The target is a nuclear transport factor 2 family protein from Acidobacteriota.

Target sequence: MIRWPALAACVVLSAAPPAAVPPEAVVQKQVEAYNAHDLNAFAACYAPDIEFRTMAGAVNPEKGLAALKKGYGELFKAYPTLRVKILKRITQGAFVIDQEQAEGMGPKPITVTAIYEVSEGKIVRVWFIEG

Starting nanobody, numbered sequentially along the chain: QVQLVESGGGLVQSGDSLRLSCTASGRNFGIVRMGWYRQAPGKRRELVADISLSGTANYADSVKGRFTISRDNTKDTVYLQMNSLKPEDTAVYYCNADDALIGRSYWGKGTQVTVSS

Backbone model:
């Protein structure tokens, strides 16, 4: 009776960090909070030092969760039927790219593309593309 | 792309009034703040007044009681009523707006206000 030693293939898997929230799940959660007009749940998806940028590379100096809550608080108050729909989504690494369509701020929907960077379960940066 | 168009600048005498207006045109996600900055020759650009989407206004101390900001959200237009103008109010006045997207700001090309004594 021949005993064959099991060849343990040592696949060196790099040690994964602790199970991270997928970037897409973080961005989807902020979409749901947006559509509920739940300002605290919306803000909770973002890092404390959140920055919004343009594609030209300009950095706007008004940053952080306080500025985010102030701006979106004004928006939700002014437009109680405002909601956003995701038309197309691409995920790659830490990035989620959403083509968003907003309704409820005027007679026609508004379309914009947002690029979200997610780190440690929070949105740390957003770029907007219009047009 | 949002474009800001100012109007209402000009040459006036000390004590006169002017009304500036600025309209945001183009696609936006909702202009949550509009306001006015000014820059005199050799000085930094300074906030004059701003107003939130819900109507909360803020004023520089130097204009408080003389200037009034208001907005018409149906037209994405902000107004600055400038009363009791002084030579020290002479500057280029720039419209500024933040859309609903945090940190995205737009600037107008400016309108000259000149107050002679």
């Amino acid at each position: 009776m021949i005993r064959w030693p099991a060849l343990a293939a040592c696949v060196v898997l790099s040690a994964a960090p602790p199970a991270a929230v997928p970037p897409e799940a973080v961005v989807q959660k902020q979409v749901e909070a947006y559509n509920a007009h739940d300002l605290n749940a919306f803000a909770a998806c973002y890092a404390p030092d959140i920055e919004f940028r343009t594609m030209a590379g300009a950095v706007n100096p008004e940053k952080g969760l306080a500025a985010l809550k102030k701006g979106y608080g004004e928006l939700f108050k002014a437009y109680p039927t405002l909601r956003v729909k995701i038309l197309k989504r691409i995920t790659q690494g830490a990035f989620v790219i959403d083509q968003e369509q907003a309704e409820g701020m005027g007679p026609k929907p508004i379309t914009v593309t947002a690029i979200y960077e997610v780190s440690e379960g929070k949105i740390v940066r957003v770029w907007f593309i219009e047009g | 792309q949002v474009q800001l168009v100012e109007s209402g600048g000009g040459l006036v005498q000390s004590g006169d009034s002017l009304r500036l207006s600025c309209t945001a045109s183009g696609r936006n996600f909702g202009i949550v703040r509009m306001g006015w900055y000014r820059q005199a020759p050799g000085k930094r650009r300074e906030l004059v007044a701003d107003i939130s989407l819900s109507g909360t206004a803020n004023y520089a101390d130097s204009v408080k009681g003389r200037f009034t900001i208001s907005r018409d959200n149906t037209k994405d237009t902000v107004y600055l009523q400038m009363n009791s103008l002084k030579p020290e109010d002479t500057a280029v006045y720039y419209c500024n707006a933040d859309d609903a997207l945090i940190g995205r700001s737009y600037w107008g090309k400016g309108t000259q206000v000149t107050v002679s004594s």

All structures and binding outcomes here are computed predictions, not measurements.

Suppose the edit glycine 103 to glutamine were present in CDR3. Would the nanobody become a poorer binder? No, it is predicted to be a far better one, and becomes the current lead. Glycine offers only a backbone hydrogen bond to the target's Asn60. Glutamine keeps that bond and reaches Phe52, Gly71 and Tyr72, probably filling unused space beside the aromatic rings. The whole nanobody also shifts, gaining and losing contacts in other loops.

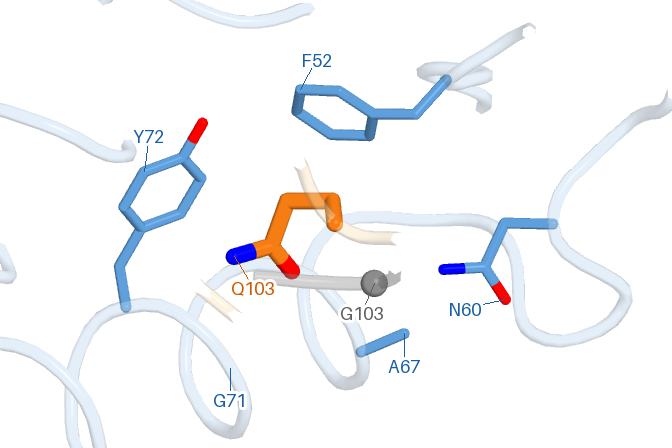
Glycine 103 to glutamine near target Phe52, Asn60 and Tyr72, with the old binder laid onto the new pose, the old residue gray, the new orange and the target's blue. Throughout, dashed lines are the polar contacts of just the one model drawn; the text goes by what most predictions agree on, which may be fewer bonds.

With valine 32 to threonine in CDR1 and isoleucine 102 to leucine in CDR3, does the nanobody still hold on as well? No, it is predicted to hold less well, so both edits are dropped. Position 32 still meets the target's Glu74 and Leu75, and position 102 still meets Val112, Phe128 and Glu130. These unchanged partners leave the decline unexplained, although binder Arg27 does lose touch with target Ile110.

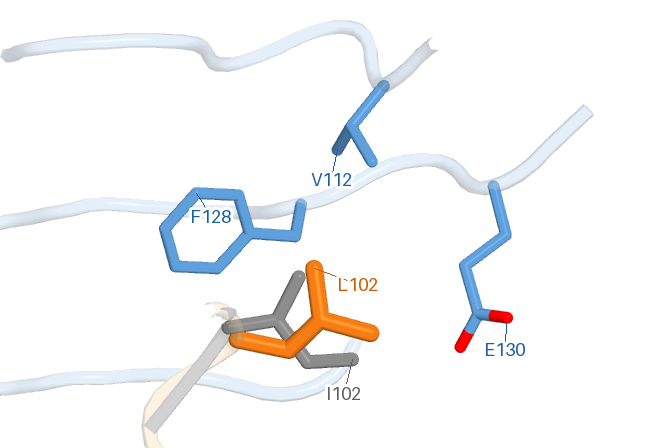
Isoleucine 102 to leucine beside target Val112, Phe128 and Glu130.

Is aspartate 98 to phenylalanine, with alanine 100 to glycine, an upgrade for CDR3? Yes, a predicted upgrade, and both edits join the current lead. Aspartate has no steady partner, whereas the phenylalanine ring rests against the target's Gly71. Position 100 goes from leaning on Leu75 to just grazing it and Tyr72. The ring may add nonpolar contact while glycine lets the loop settle, but this trial cannot separate the two.

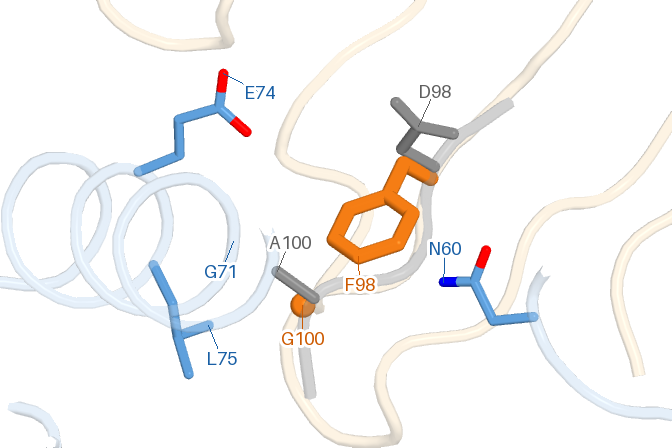
Aspartate 98 to phenylalanine and alanine 100 to glycine near target Gly71, Glu74 and Leu75.

Suppose the nanobody carried isoleucine 31 to leucine in CDR1 and leucine 101 to methionine in CDR3. Would it bind more poorly? No, it is predicted to be about as good, and the current lead stays. Position 31 loses only a faint contact with the target's Tyr79. Methionine keeps Met105 as a partner and trades Ile110 for Ala102 and Val112, suggesting that this hydrophobic patch accepts either greasy side chain.

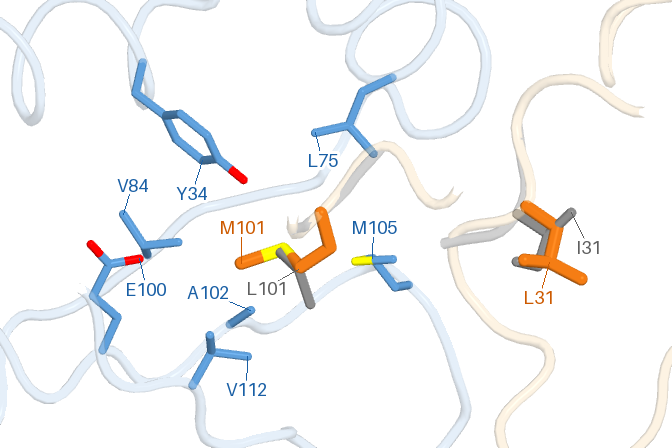
Isoleucine 31 to leucine and leucine 101 to methionine, with target Ala102, Met105 and Val112.

Does a variant with phenylalanine 29 to alanine and glycine 30 to glutamine in CDR1, plus serine 105 to asparagine in CDR3, hold on as well as before? Yes, and even better by prediction, so all three are carried forward. The CDR1 neighbors roughly swap jobs. Position 29 gives up the target's Met105, Gly106 and Pro107 and takes over the backbone hydrogen bond to Tyr79, while glutamine at 30 lies against Met105 and Ile110. Asparagine adds a backbone hydrogen bond to target Asn60 where serine had no steady contact. Any of the three could contribute.

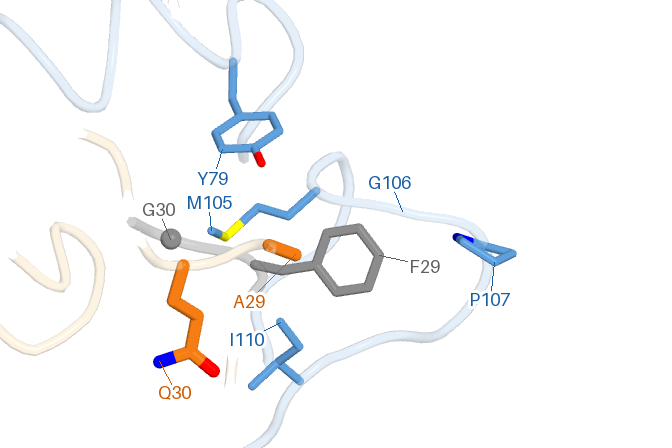
Phenylalanine 29 to alanine and glycine 30 to glutamine near target Tyr79, Met105 and Ile110.

Is it an upgrade to combine serine 54 to asparagine and threonine 56 to glutamine in CDR2 with asparagine 105 to glycine? No, it is a large predicted downgrade, and is discarded. Position 54 loosens its contact with the target's Lys77, while position 56 goes from brushing that lysine to hydrogen bonding with it. Glycine loses the bond to Asn60, and binder Phe98 leaves target Pro61. The new bond apparently cannot offset these losses.

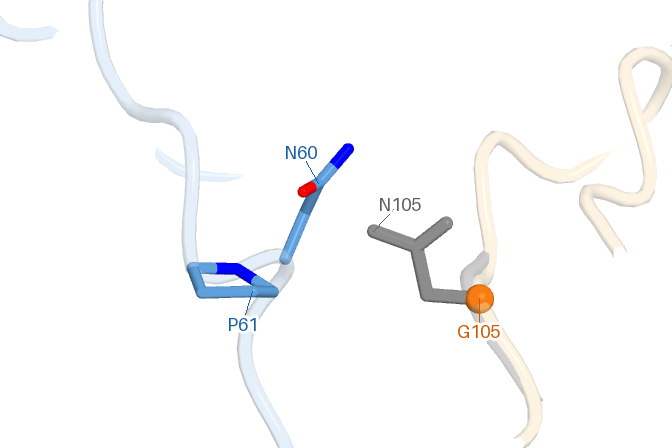
Asparagine 105 to glycine beside target Asn60 and Pro61.

Suppose CDR3 had glutamine 103 to valine and arginine 104 to tyrosine. Would this make a poorer binder? Yes, a far poorer one in the model, so neither is kept. The shorter valine touches the target's Phe52 and Ala67 and bonds to Asn60 through its backbone, but misses Gly71 and Tyr72. Tyrosine lies against Asn60, giving up arginine's contact with target Thr54 and its salt bridge to Glu130. Lost reach and lost charge are both plausible causes.

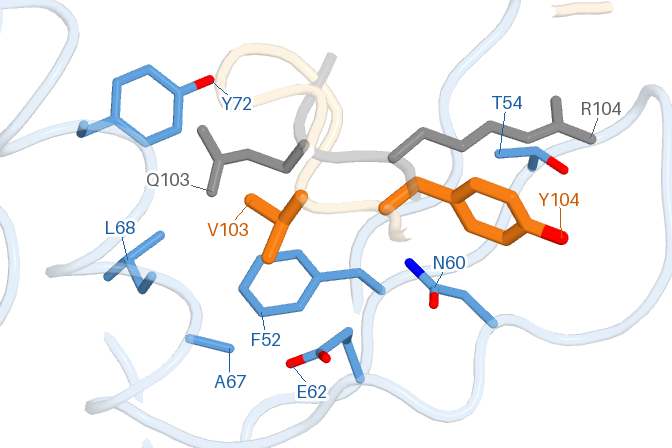
Glutamine 103 to valine and arginine 104 to tyrosine near target Phe52, Thr54, Asn60 and Tyr72.

With serine 52 to threonine and serine 54 to threonine in CDR2, is the target held as well as before? Yes, and the predicted hold is better still, so this becomes the current lead. Position 52, previously without a steady partner, now meets the target's Glu74, and position 54 adds Ala78 to its contact with Lys77. Threonine keeps serine's hydroxyl and adds a methyl group, which probably closes small gaps along this helix.

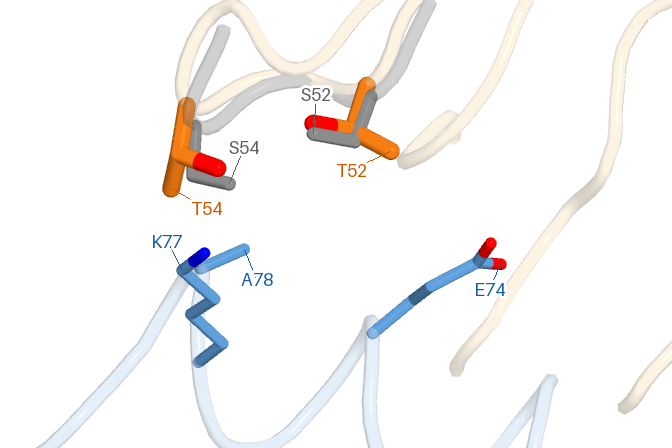
Serines 52 and 54 to threonine beside target Glu74, Lys77 and Ala78.

Is leucine 101 to aspartate an upgrade? No, the prediction is a steep downgrade, and leucine stays. Aspartate leaves the target's Ala102, Met105 and Ile110 for Tyr34 and Leu75, with a hydrogen bond to Tyr34 and a backbone one to Tyr72. Those bonds probably cannot repay uncovering a hydrophobic patch and drawing a charge out of water.

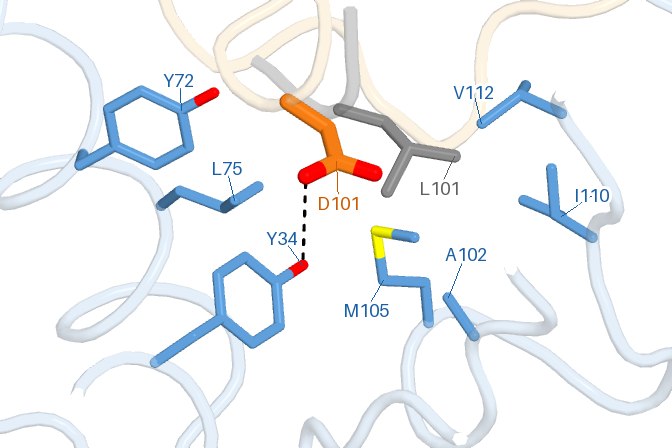
Leucine 101 to aspartate among target Tyr34, Tyr72, Met105 and Ile110.

Suppose alanine 29 to valine and glycine 100 to valine were present. Would binding suffer? Yes, it is predicted to be far poorer, and both are set aside. Position 29 loses its backbone bond to the target's Tyr79. Valine at 100 presses on Gly71 and Leu75, where glycine made only light contact, while binder Val32, Phe98 and Gln103 each lose a contact with those same residues. The added bulk may push its neighbors off the helix.

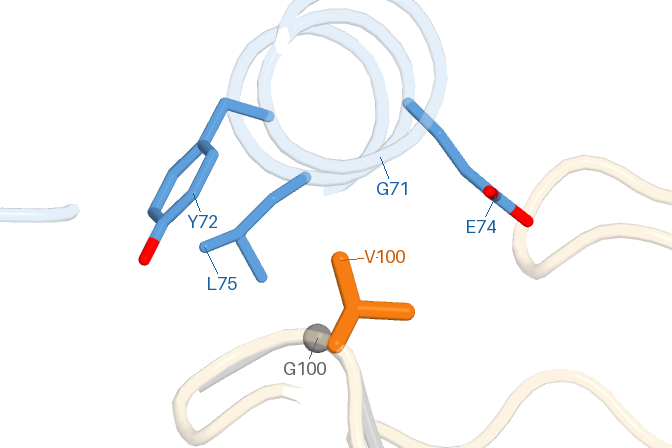
Glycine 100 to valine against target Gly71 and Leu75.

Does the arginine 33 to glutamine variant in CDR1 still hold onto the target as well? No, it is expected to hold far less well, so arginine remains. Arginine lies along the target's Glu74 and forms a salt bridge with it, despite the like charge of nearby Lys70. Glutamine hydrogen bonds to Lys70 instead. The salt bridge seems to matter more than relieving that repulsion, even though CDR2 gains backbone bonds to Glu74.

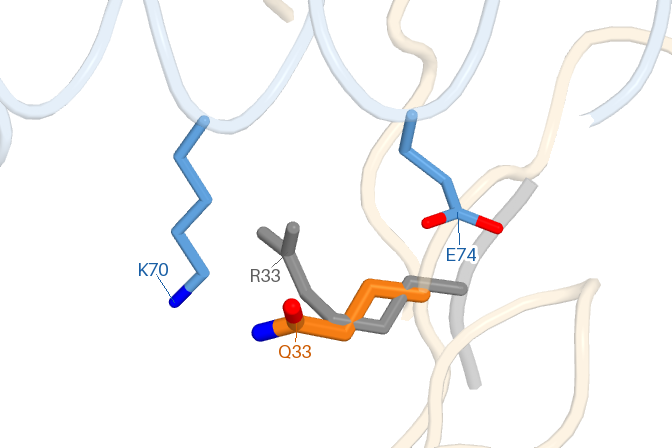
Arginine 33 to glutamine near target Lys70 and Glu74.

Is phenylalanine 98 to asparagine, with asparagine 105 to serine, an upgrade? No, it is computed to be a large downgrade, leaving the current lead unchanged. The ring's contacts with the target's Pro61 and Gly71 disappear, as does the backbone bond from position 105 to Asn60. Neither replacement finds a steady partner, so either loss could be responsible.

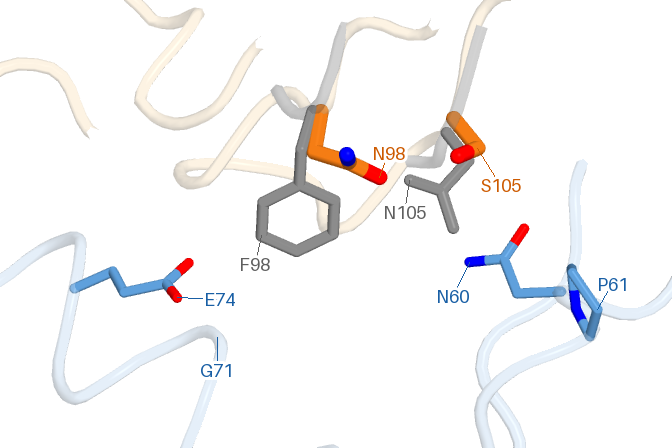
Phenylalanine 98 to asparagine and asparagine 105 to serine near target Asn60, Pro61 and Gly71.

Suppose the edit were glycine 100 to lysine. Would the nanobody be a poorer binder? Yes, far poorer by prediction, and glycine is retained. Glycine skims the target's Tyr72 and Leu75, but with lysine the nanobody cannot be placed reliably, so its contacts are uncertain. A long, charged side chain probably has no room here.

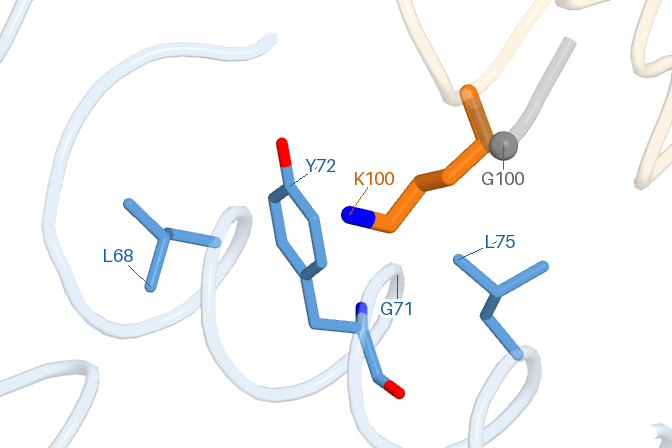
Glycine 100 to lysine near target Gly71, Tyr72 and Leu75.

With glycine 100 to glutamate and tyrosine 106 to arginine in CDR3, does the nanobody hold on as well? No, its predicted hold is much weaker, and the pair is dropped. Arginine turns a glancing contact with the target's Glu130 into a salt bridge. Glutamate, however, settles against Gly71 and Leu75, close to the like charge of Glu74, and binder Arg33 and Thr52 no longer rest against Glu74. Crowding and repulsion may outweigh the new bridge.

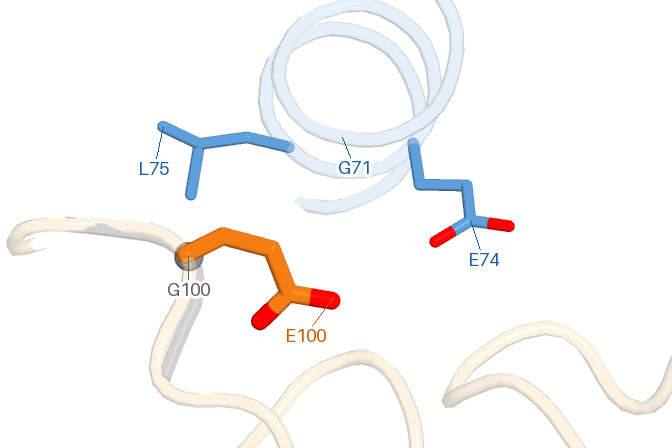
Glycine 100 to glutamate near target Gly71, Glu74 and Leu75.

Is valine 32 to methionine, with asparagine 105 to glutamine, an upgrade? No, the model makes it a large downgrade, and neither is adopted. Methionine loses valine's contact with the target's Leu75. Glutamine only brushes Asn60 and Glu62, without asparagine's backbone bond. Both side chains are longer yet engage less, which suggests a poorer fit.

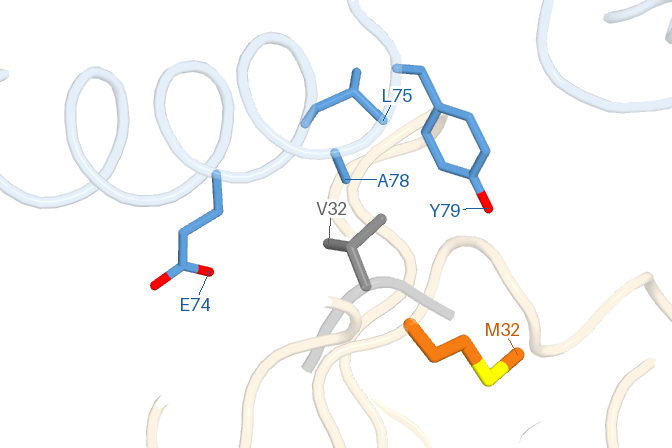
Valine 32 to methionine near target Glu74, Leu75 and Tyr79.

Suppose glycine 100 to alanine came with glutamine 103 to methionine. Would that be a poorer binder? Yes, a far poorer one is predicted, so the current lead stands. Alanine sits against the target's Gly71 and Leu75 more fully than glycine. Methionine keeps Phe52 and Tyr72 and makes a backbone bond to Asn60, but loses Gly71, while binder Leu101 slips off target Ala102 and Met105. Even one methyl at 100 may displace the loop, though the loss of glutamine's amide could also matter.

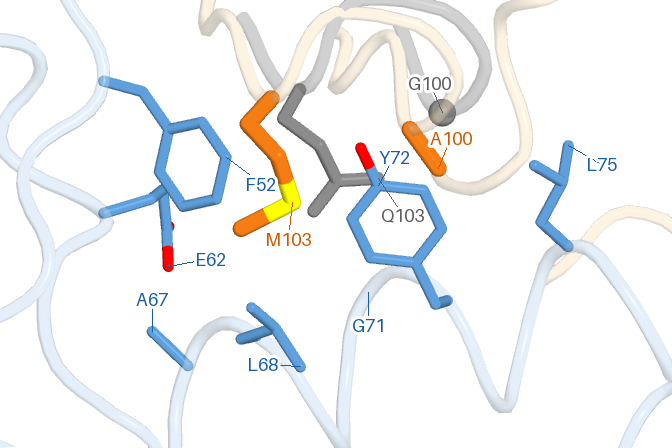
Glycine 100 to alanine and glutamine 103 to methionine near target Phe52, Gly71, Tyr72 and Leu75.

Which design is best overall? The one from the trial that adds threonines at 52 and 54. It also carries Ala29, Gln30, Phe98, Gly100, Gln103 and Asn105, and is predicted to bind far better than the starting nanobody, with a confidently modelled interface.

Final sequence: QVQLVESGGGLVQSGDSLRLSCTASGRNAQIVRMGWYRQAPGKRRELVADITLTGTANYADSVKGRFTISRDNTKDTVYLQMNSLKPEDTAVYYCNAFDGLIQRNYWGKGTQVTVSS

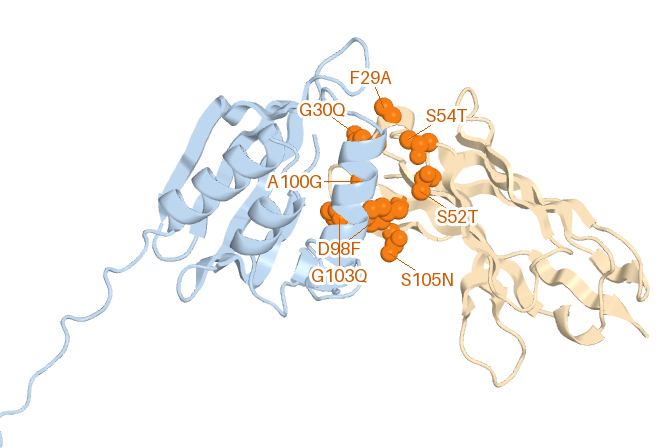
The whole final complex, with the target pale blue, the binder pale orange and side chains that differ from the start as orange spheres.

What does this target want from a binder? In CDR3, the predictions favor glutamine at 103 reaching the target's Phe52 and Tyr72, and a hydrophobic side chain at 101 covering the patch around Met105. Along the target's helix, they favor arginine at 33 paired with Glu74 and threonines at 52 and 54. Edits made in combination also point to an aromatic ring at 98, glycine at 100, valine at 32, and backbone bonds from Ala29 to target Tyr79 and from Asn105 to target Asn60. The predictions argue against added bulk or charge at 100, aspartate at 101, and giving up hydrophobic contact or the Glu74 salt bridge in exchange for new hydrogen bonds.